The target is a DUF35 domain-containing protein from Methanobacteriales: MSQWKEVKREEEQNEKPNFWEPNVVGETLQGTYIDIEEDVGQFKSKLYTIRTSEGEVKVWGSTVLDGLMEKVDLGVEVRITFKGKQPSKSGKNPWKDFKVEYR

The starting binder is an antibody Fv: VH: QITLKESGPTLVKPTQTLTLTCTVSGFSLTDHAVHWIRQPPGKALEWLGVIYEDDDKRYNAAFMSRLTITKDNSKNQVVLTMNNMDPVDTATYYCARGIDDSRGGFYWGQGTLVTVSS VL: DIQMTQSPSSLSASVGDRVTITCKASQDIIKLLAWYQQKPGKAPKLLIYDASTRHTGVPDRFSGSGYGTDFTFTISSLQPEDIATYFCQQAYSSPPTFGQGTKLEIK

Every structure here is computed, and every verdict on binding comes from a prediction rather than a measurement. Numbering runs sequentially along each chain, not by an antibody scheme. Binder residues are labelled heavy or light, and the parent is the best design so far.

The site is mostly loops, with a few strand residues such as target E37 and W60. At the start, the heavy chain holds the loop around target Q42 and K44, with salt bridges from heavy D56 to target K44 and from heavy R58 to target D39. The light chain covers target F19, E21 and W60 with CDR-L1, and reaches target E37, V40 and G41 with CDR-L3.

## Step 1: heavy S102N, light K31Y

Two changes are made, heavy S102N and light K31Y, and the predicted outcome is a large improvement in binding. Light K31 in CDR-L1 lies against target F19 and forms a salt bridge with target E21. Tyrosine gives up that bridge, but rests against target K16, F19 and W60 and hydrogen bonds to W60. Light D50 also gains a salt bridge to target K16.

In CDR-H3, heavy 102 only grazes the target as either residue. The contacts point to the tyrosine, though this step alone cannot separate the two changes. Both carry forward.

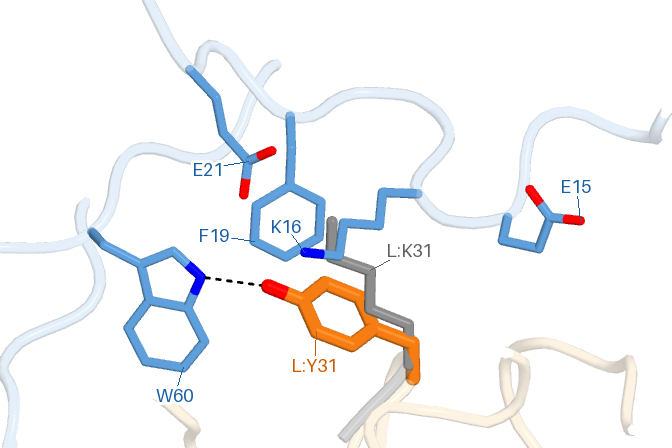
Light K31Y near target K16, F19, E21 and W60, with the old side chain gray, the new one orange and target residues blue. Throughout, dashed lines are the polar contacts of just the one model drawn; the text follows the consensus of the predictions, so the two can differ.

## Step 2: heavy F106L

When you put heavy F106L into the binder, predicted affinity holds about level. This CDR-H3 residue touches target Q42 in the starting design, but has no steady contact in the current parent, and leucine makes none either. The ring appears dispensable here. The parent stays as it is.

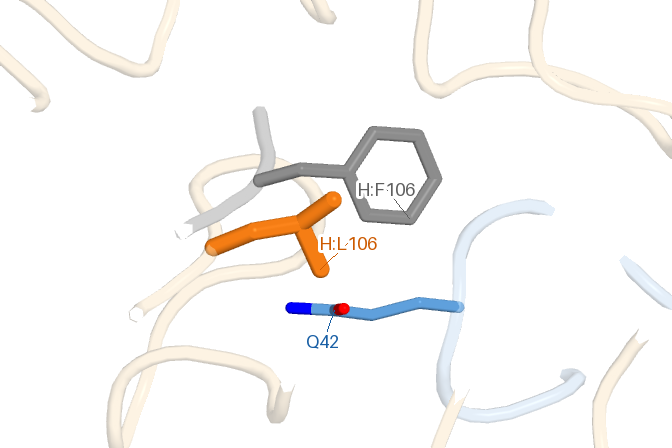
Heavy F106L shown with target Q42.

## Step 3: light Y31R, light L32F

Light Y31R with light L32F: predicted binding is far down on the parent. Both original residues lean on target W60, and the variant cannot be placed reliably, so its contacts are unknown. Losing one ring while adding bulk next door may spoil the fit around the tryptophan, but neither change is isolated. Neither is kept.

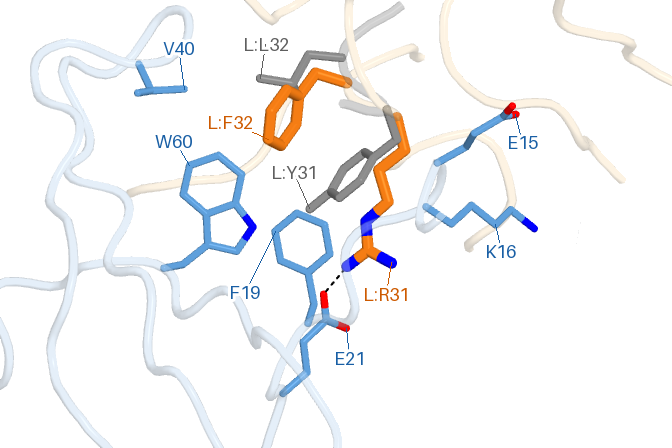
Light Y31R and L32F near target F19, E21, V40 and W60.

## Step 4: light A91R

Should you make light A91R, recognition of the target is expected to deteriorate sharply. The CDR-L3 alanine just brushes target G41 and Q42, and the arginine variant has no dependable bound structure. A plausible reading is that a long, charged side chain finds no room so close to that loop. Alanine stays.

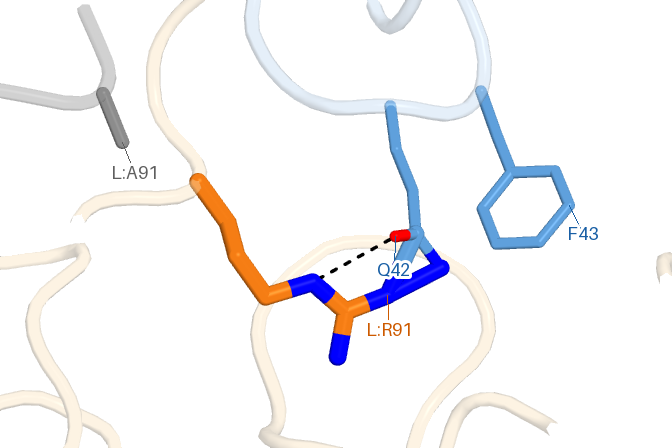
Light A91R beside target Q42 and F43.

## Step 5: light I30K, light Y31K

Light I30K and light Y31K go in together, and the computed result is a steep decline. In the parent, light I30 lies against target F19, K58 and W60, sharing the aromatic patch with light Y31. No trustworthy pose emerges for the variant. The lysines probably cover that patch poorly and may be repelled by target K16 and K58. The pair is dropped.

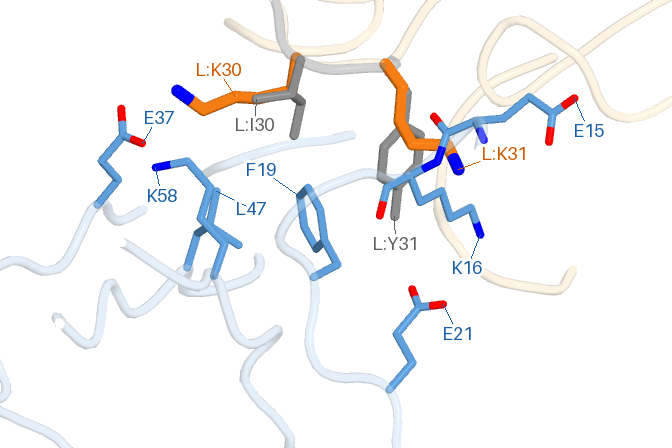
Light I30K and Y31K, laid onto the parent's pose, near target K16, F19, E37 and K58.

## Step 6: light Y92L

When you introduce light Y92L, predicted affinity falls a long way. This CDR-L3 tyrosine hydrogen bonds to target E37, rests on target E37 and V40, and pairs its backbone with that of target G41. The variant's placement is uncertain. Leucine could in principle keep the backbone bond, so the missing ring and hydroxyl are the likelier cause. Tyrosine stays.

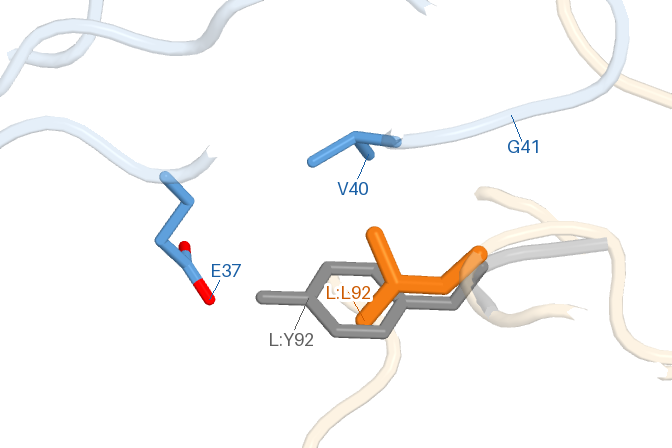
Light Y92L, laid onto the parent's pose, with target E37, V40 and G41.

## Step 7: light Y31F

Light Y31F on its own: modelled binding is far below the parent's. Phenylalanine keeps the ring that meets target K16, F19 and W60 but lacks the hydroxyl. That suggests the hydrogen bond to target W60 matters, although the variant gives no reliable structure to check this against. The parent is unchanged.

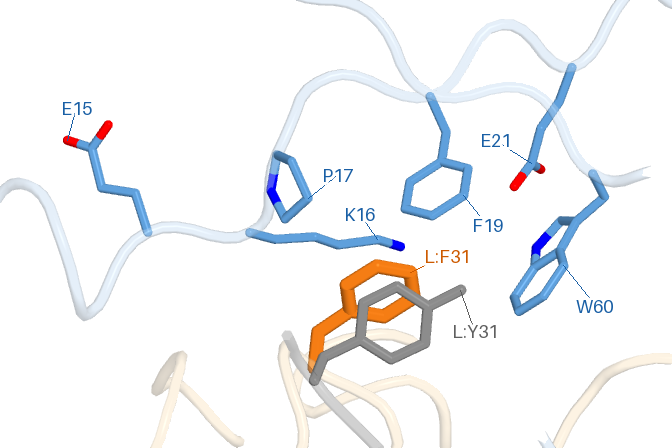
Light Y31F among target K16, P17, F19, E21 and W60.

## Step 8: heavy N102Y, light Y31R

Should heavy N102Y and light Y31R be combined, predicted recognition deteriorates badly. Heavy N102 only skims target Q42 and F43, whereas light Y31 is closely engaged with target F19 and W60. The variant settles into no convincing pose. Arginine is the natural suspect, since it also appears in step 3, but a bulky ring at heavy 102 could contribute. Neither carries forward.

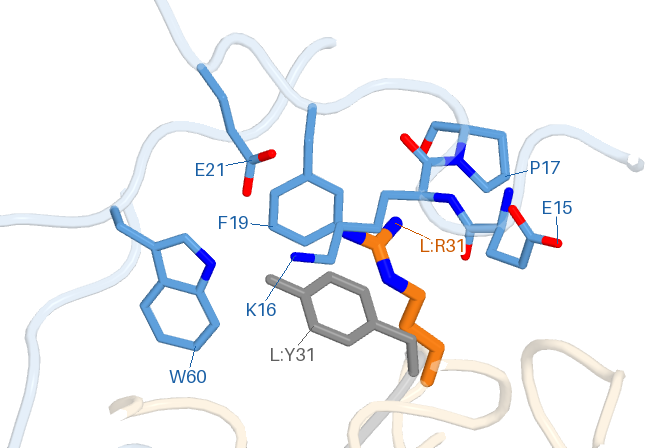
Light Y31R, laid onto the parent's pose, near target K16, F19, E21 and W60.

## Step 9: heavy N102S

The change is heavy N102S, and the predicted outcome is an improvement. Where asparagine grazes target Q42 and F43, the serine residue makes a backbone hydrogen bond with Q42, and neighbouring heavy R103 now lies against target F43. The smaller side chain may let CDR-H3 sit more snugly on the loop.

This becomes the parent. It differs from the start only by light K31Y, so the gain in step 1 can now be credited to the tyrosine.

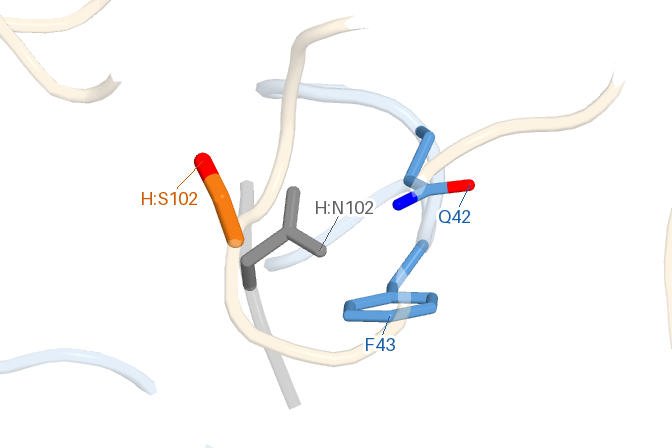
Heavy N102S next to target Q42 and F43.

## Step 10: light I30N

When you put in light I30N, computed affinity drops steeply. Isoleucine sits against target K58 and W60, while asparagine makes only glancing contact with target E37, L47 and K58. Light L32 loses its hold on target W60 too. This strand surface seems to need a nonpolar partner, and isoleucine stays.

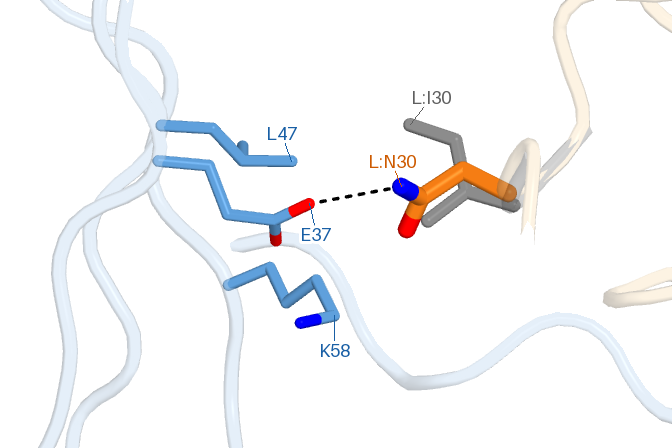
Light I30N with target E37, L47 and K58, the parent laid onto the variant's pose.

## Step 11: heavy D100K, light P96F

Heavy D100K with light P96F: predicted binding is up on the parent. Proline in CDR-L3 has no steady contact, whereas phenylalanine reaches target G41 and Q42, where glycine's lack of a side chain may let a ring lie close. Light I30 also picks up target F19, while heavy I99 loses a backbone hydrogen bond to target Q42.

Heavy 100 has no lasting contact in either parent or variant. The ring is the more visible explanation, but a longer-range effect of the charge reversal cannot be excluded. Both changes enter the parent.

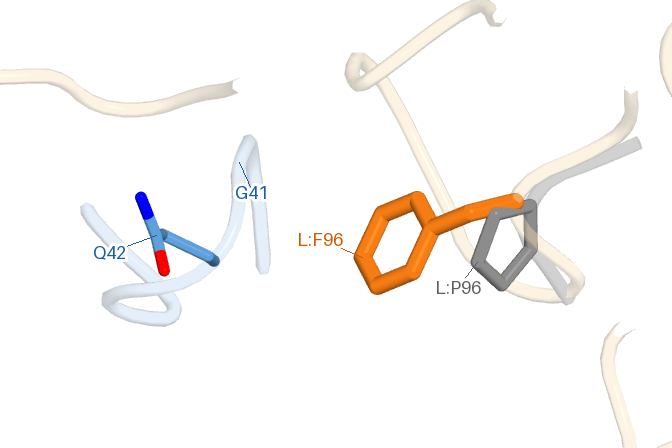
Light P96F beside target G41 and Q42.

## Step 12: heavy H32Y, light L32F

Should you pair heavy H32Y with light L32F, recognition is predicted to be far poorer. Heavy H32 in CDR-H1 makes no steady contact, while light L32 touches target W60. The variant cannot be positioned with confidence. Crowding near the tryptophan is plausible, though this pair does not show which change is responsible. Both are left out.

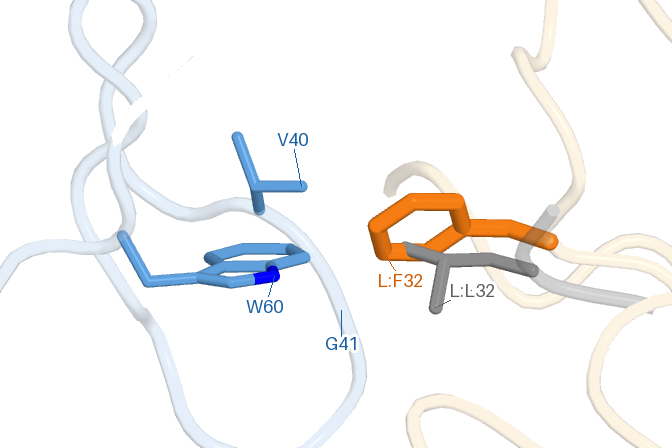
Light L32F near target V40, G41 and W60.

## Step 13: heavy S102T, light Y31A

Heavy S102T and light Y31A are made together, and the modelled outcome is a decline. Alanine keeps none of the tyrosine's contacts with target K16, F19 and W60, and threonine loses the backbone hydrogen bond to target Q42. Heavy R103 also lets go of target F43 and its backbone bond to Q42. Both sides of the interface lose contacts, so either change could be to blame. The parent stands.

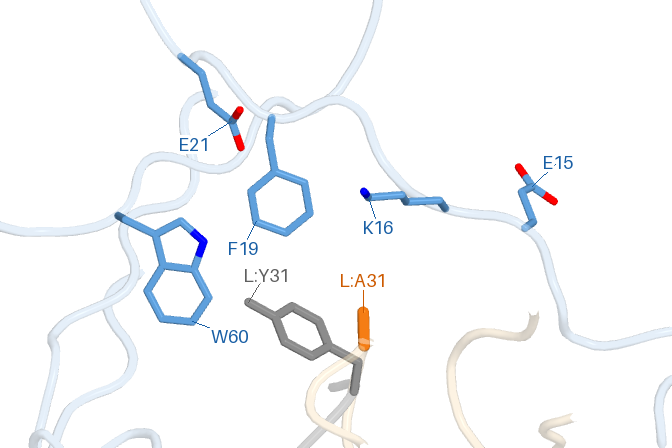
Light Y31A with target K16, F19, E21 and W60.

## Step 14: heavy Y52W

When you swap in heavy Y52W, predicted affinity stays about the same. Either CDR-H2 ring lies against target K44. Tryptophan adds a hydrogen bond to the backbone of target Q42, and heavy R58 no longer sits close to the like charge of target K44. The contacts do not explain why this brings no gain. Tyrosine is retained.

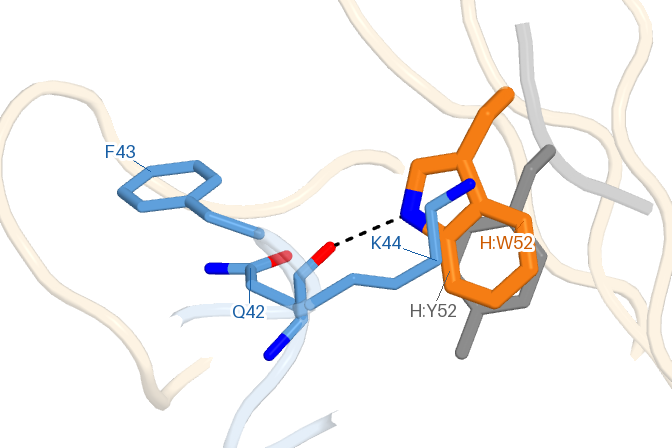
Heavy Y52W beside target Q42, F43 and K44.

## Step 15: light L32F

Light L32F alone: computed binding is far down against the parent. Phenylalanine still touches target W60 and adds target V40, but heavy R103 loses its hydrogen bonds to target Q42 and S45 and its contact with F43. The larger ring seems to gain local contact by displacing CDR-H3. That could also be enough to account for steps 3 and 12. Leucine stays.

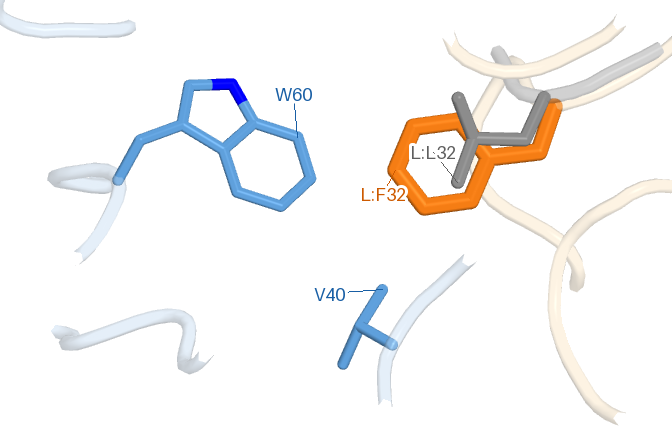
Light L32F with target V40 and W60, the parent laid onto the variant's pose.

## Step 16: light Y31Q, light L32G

Should light Y31Q and light L32G be made, expected recognition deteriorates greatly. Glutamine retains only target F19 and glycine has no steady contact, so neither position covers target W60. Heavy R103 again loses its links to target Q42, F43 and S45, suggesting that CDR-L1 helps seat CDR-H3. Neither change is kept.

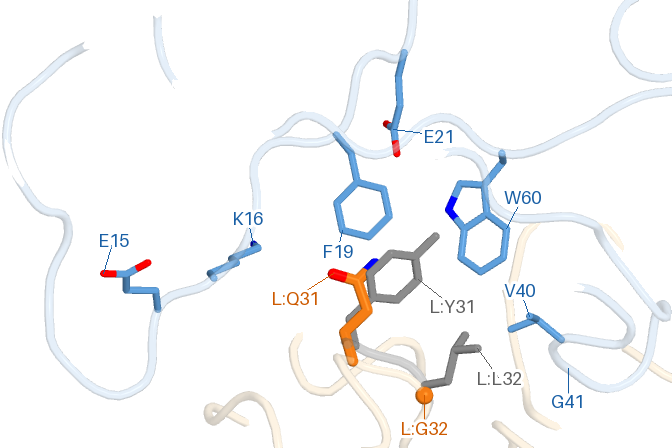
Light Y31Q and L32G near target K16, F19, V40 and W60.

## Step 17: heavy R103V, light F96L

The changes are heavy R103V and light F96L, and the predicted result is a large decline. Valine still touches target F43, but lacks arginine's contact with target W60 and its hydrogen bonds to target Q42 and S45. Leucine loses the ring's contact with target G41 and Q42. Both replacements probably lack reach, and their shares cannot be separated. The parent remains.

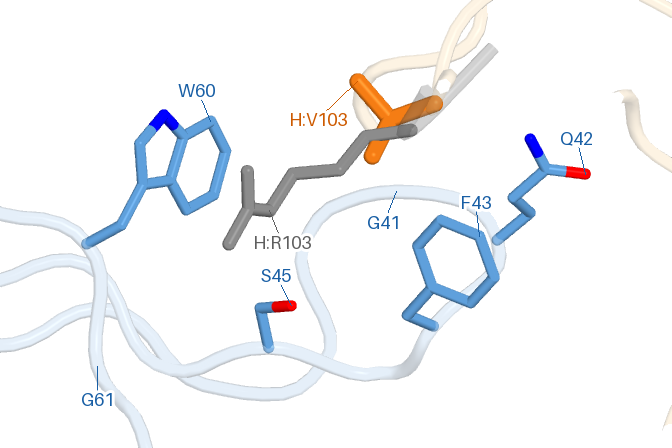
Heavy R103V among target Q42, F43, S45 and W60.

## Step 18: heavy A33S, light Y31K

When you combine heavy A33S with light Y31K, predicted affinity falls. The CDR-H1 serine just brushes target Q42, where alanine has no steady contact. Lysine keeps target F19 and restores the salt bridge to target E21, but gives up target K16 and W60. Heavy D31 gains a salt bridge to target K92, while heavy R103 loosens from target Q42 and F43. The added charge pairs apparently do not make up for these losses, and neither change is kept.

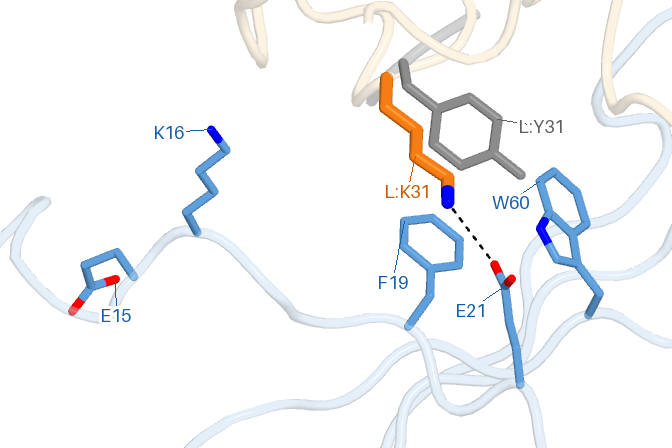
Light Y31K near target K16, F19, E21 and W60.

## The best design and what the target wants

The best design overall is the one from step 11: VH: QITLKESGPTLVKPTQTLTLTCTVSGFSLTDHAVHWIRQPPGKALEWLGVIYEDDDKRYNAAFMSRLTITKDNSKNQVVLTMNNMDPVDTATYYCARGIKDSRGGFYWGQGTLVTVSS VL: DIQMTQSPSSLSASVGDRVTITCKASQDIIYLLAWYQQKPGKAPKLLIYDASTRHTGVPDRFSGSGYGTDFTFTISSLQPEDIATYFCQQAYSSPFTFGQGTKLEIK

It differs from the start by light K31Y, light P96F and heavy D100K. It is predicted to bind far better than the start, with moderate confidence in the modelled interface.

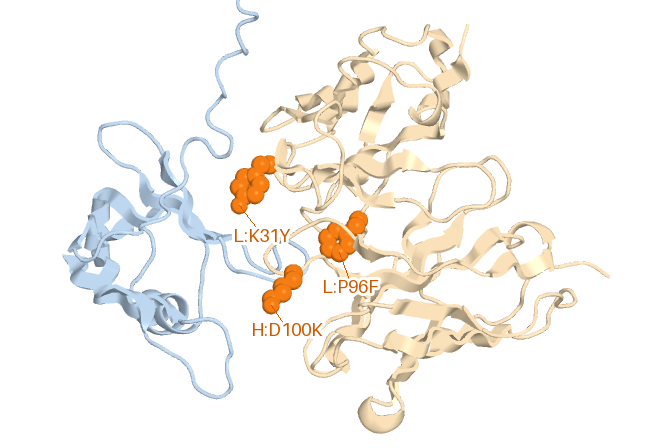
The whole final complex, with the target pale blue, the binder pale orange and side chains that differ from the start as orange spheres.

The predictions favor close, uncharged coverage of target F19 and W60 by CDR-L1. That means a nonpolar isoleucine at light 30, a tyrosine complete with hydroxyl at light 31, and a leucine-sized side chain at light 32.

Along target E37 to S45, they favor tyrosine at light 92, a small serine at heavy 102 and alanine at light 91. Arginine at heavy 103 and phenylalanine at light 96 also look important, though the evidence comes from paired changes. At the edge, either tyrosine or tryptophan at heavy 52 suits target K44, while heavy D56 and R58 supply salt bridges whose worth is untested.

Avoid charged or small polar residues in place of light I30 and Y31, phenylalanine at light 31 or 32, arginine at light 91 and leucine at light 92. Be wary, too, of any new contact that comes at the cost of heavy R103's hold on the loop around target Q42.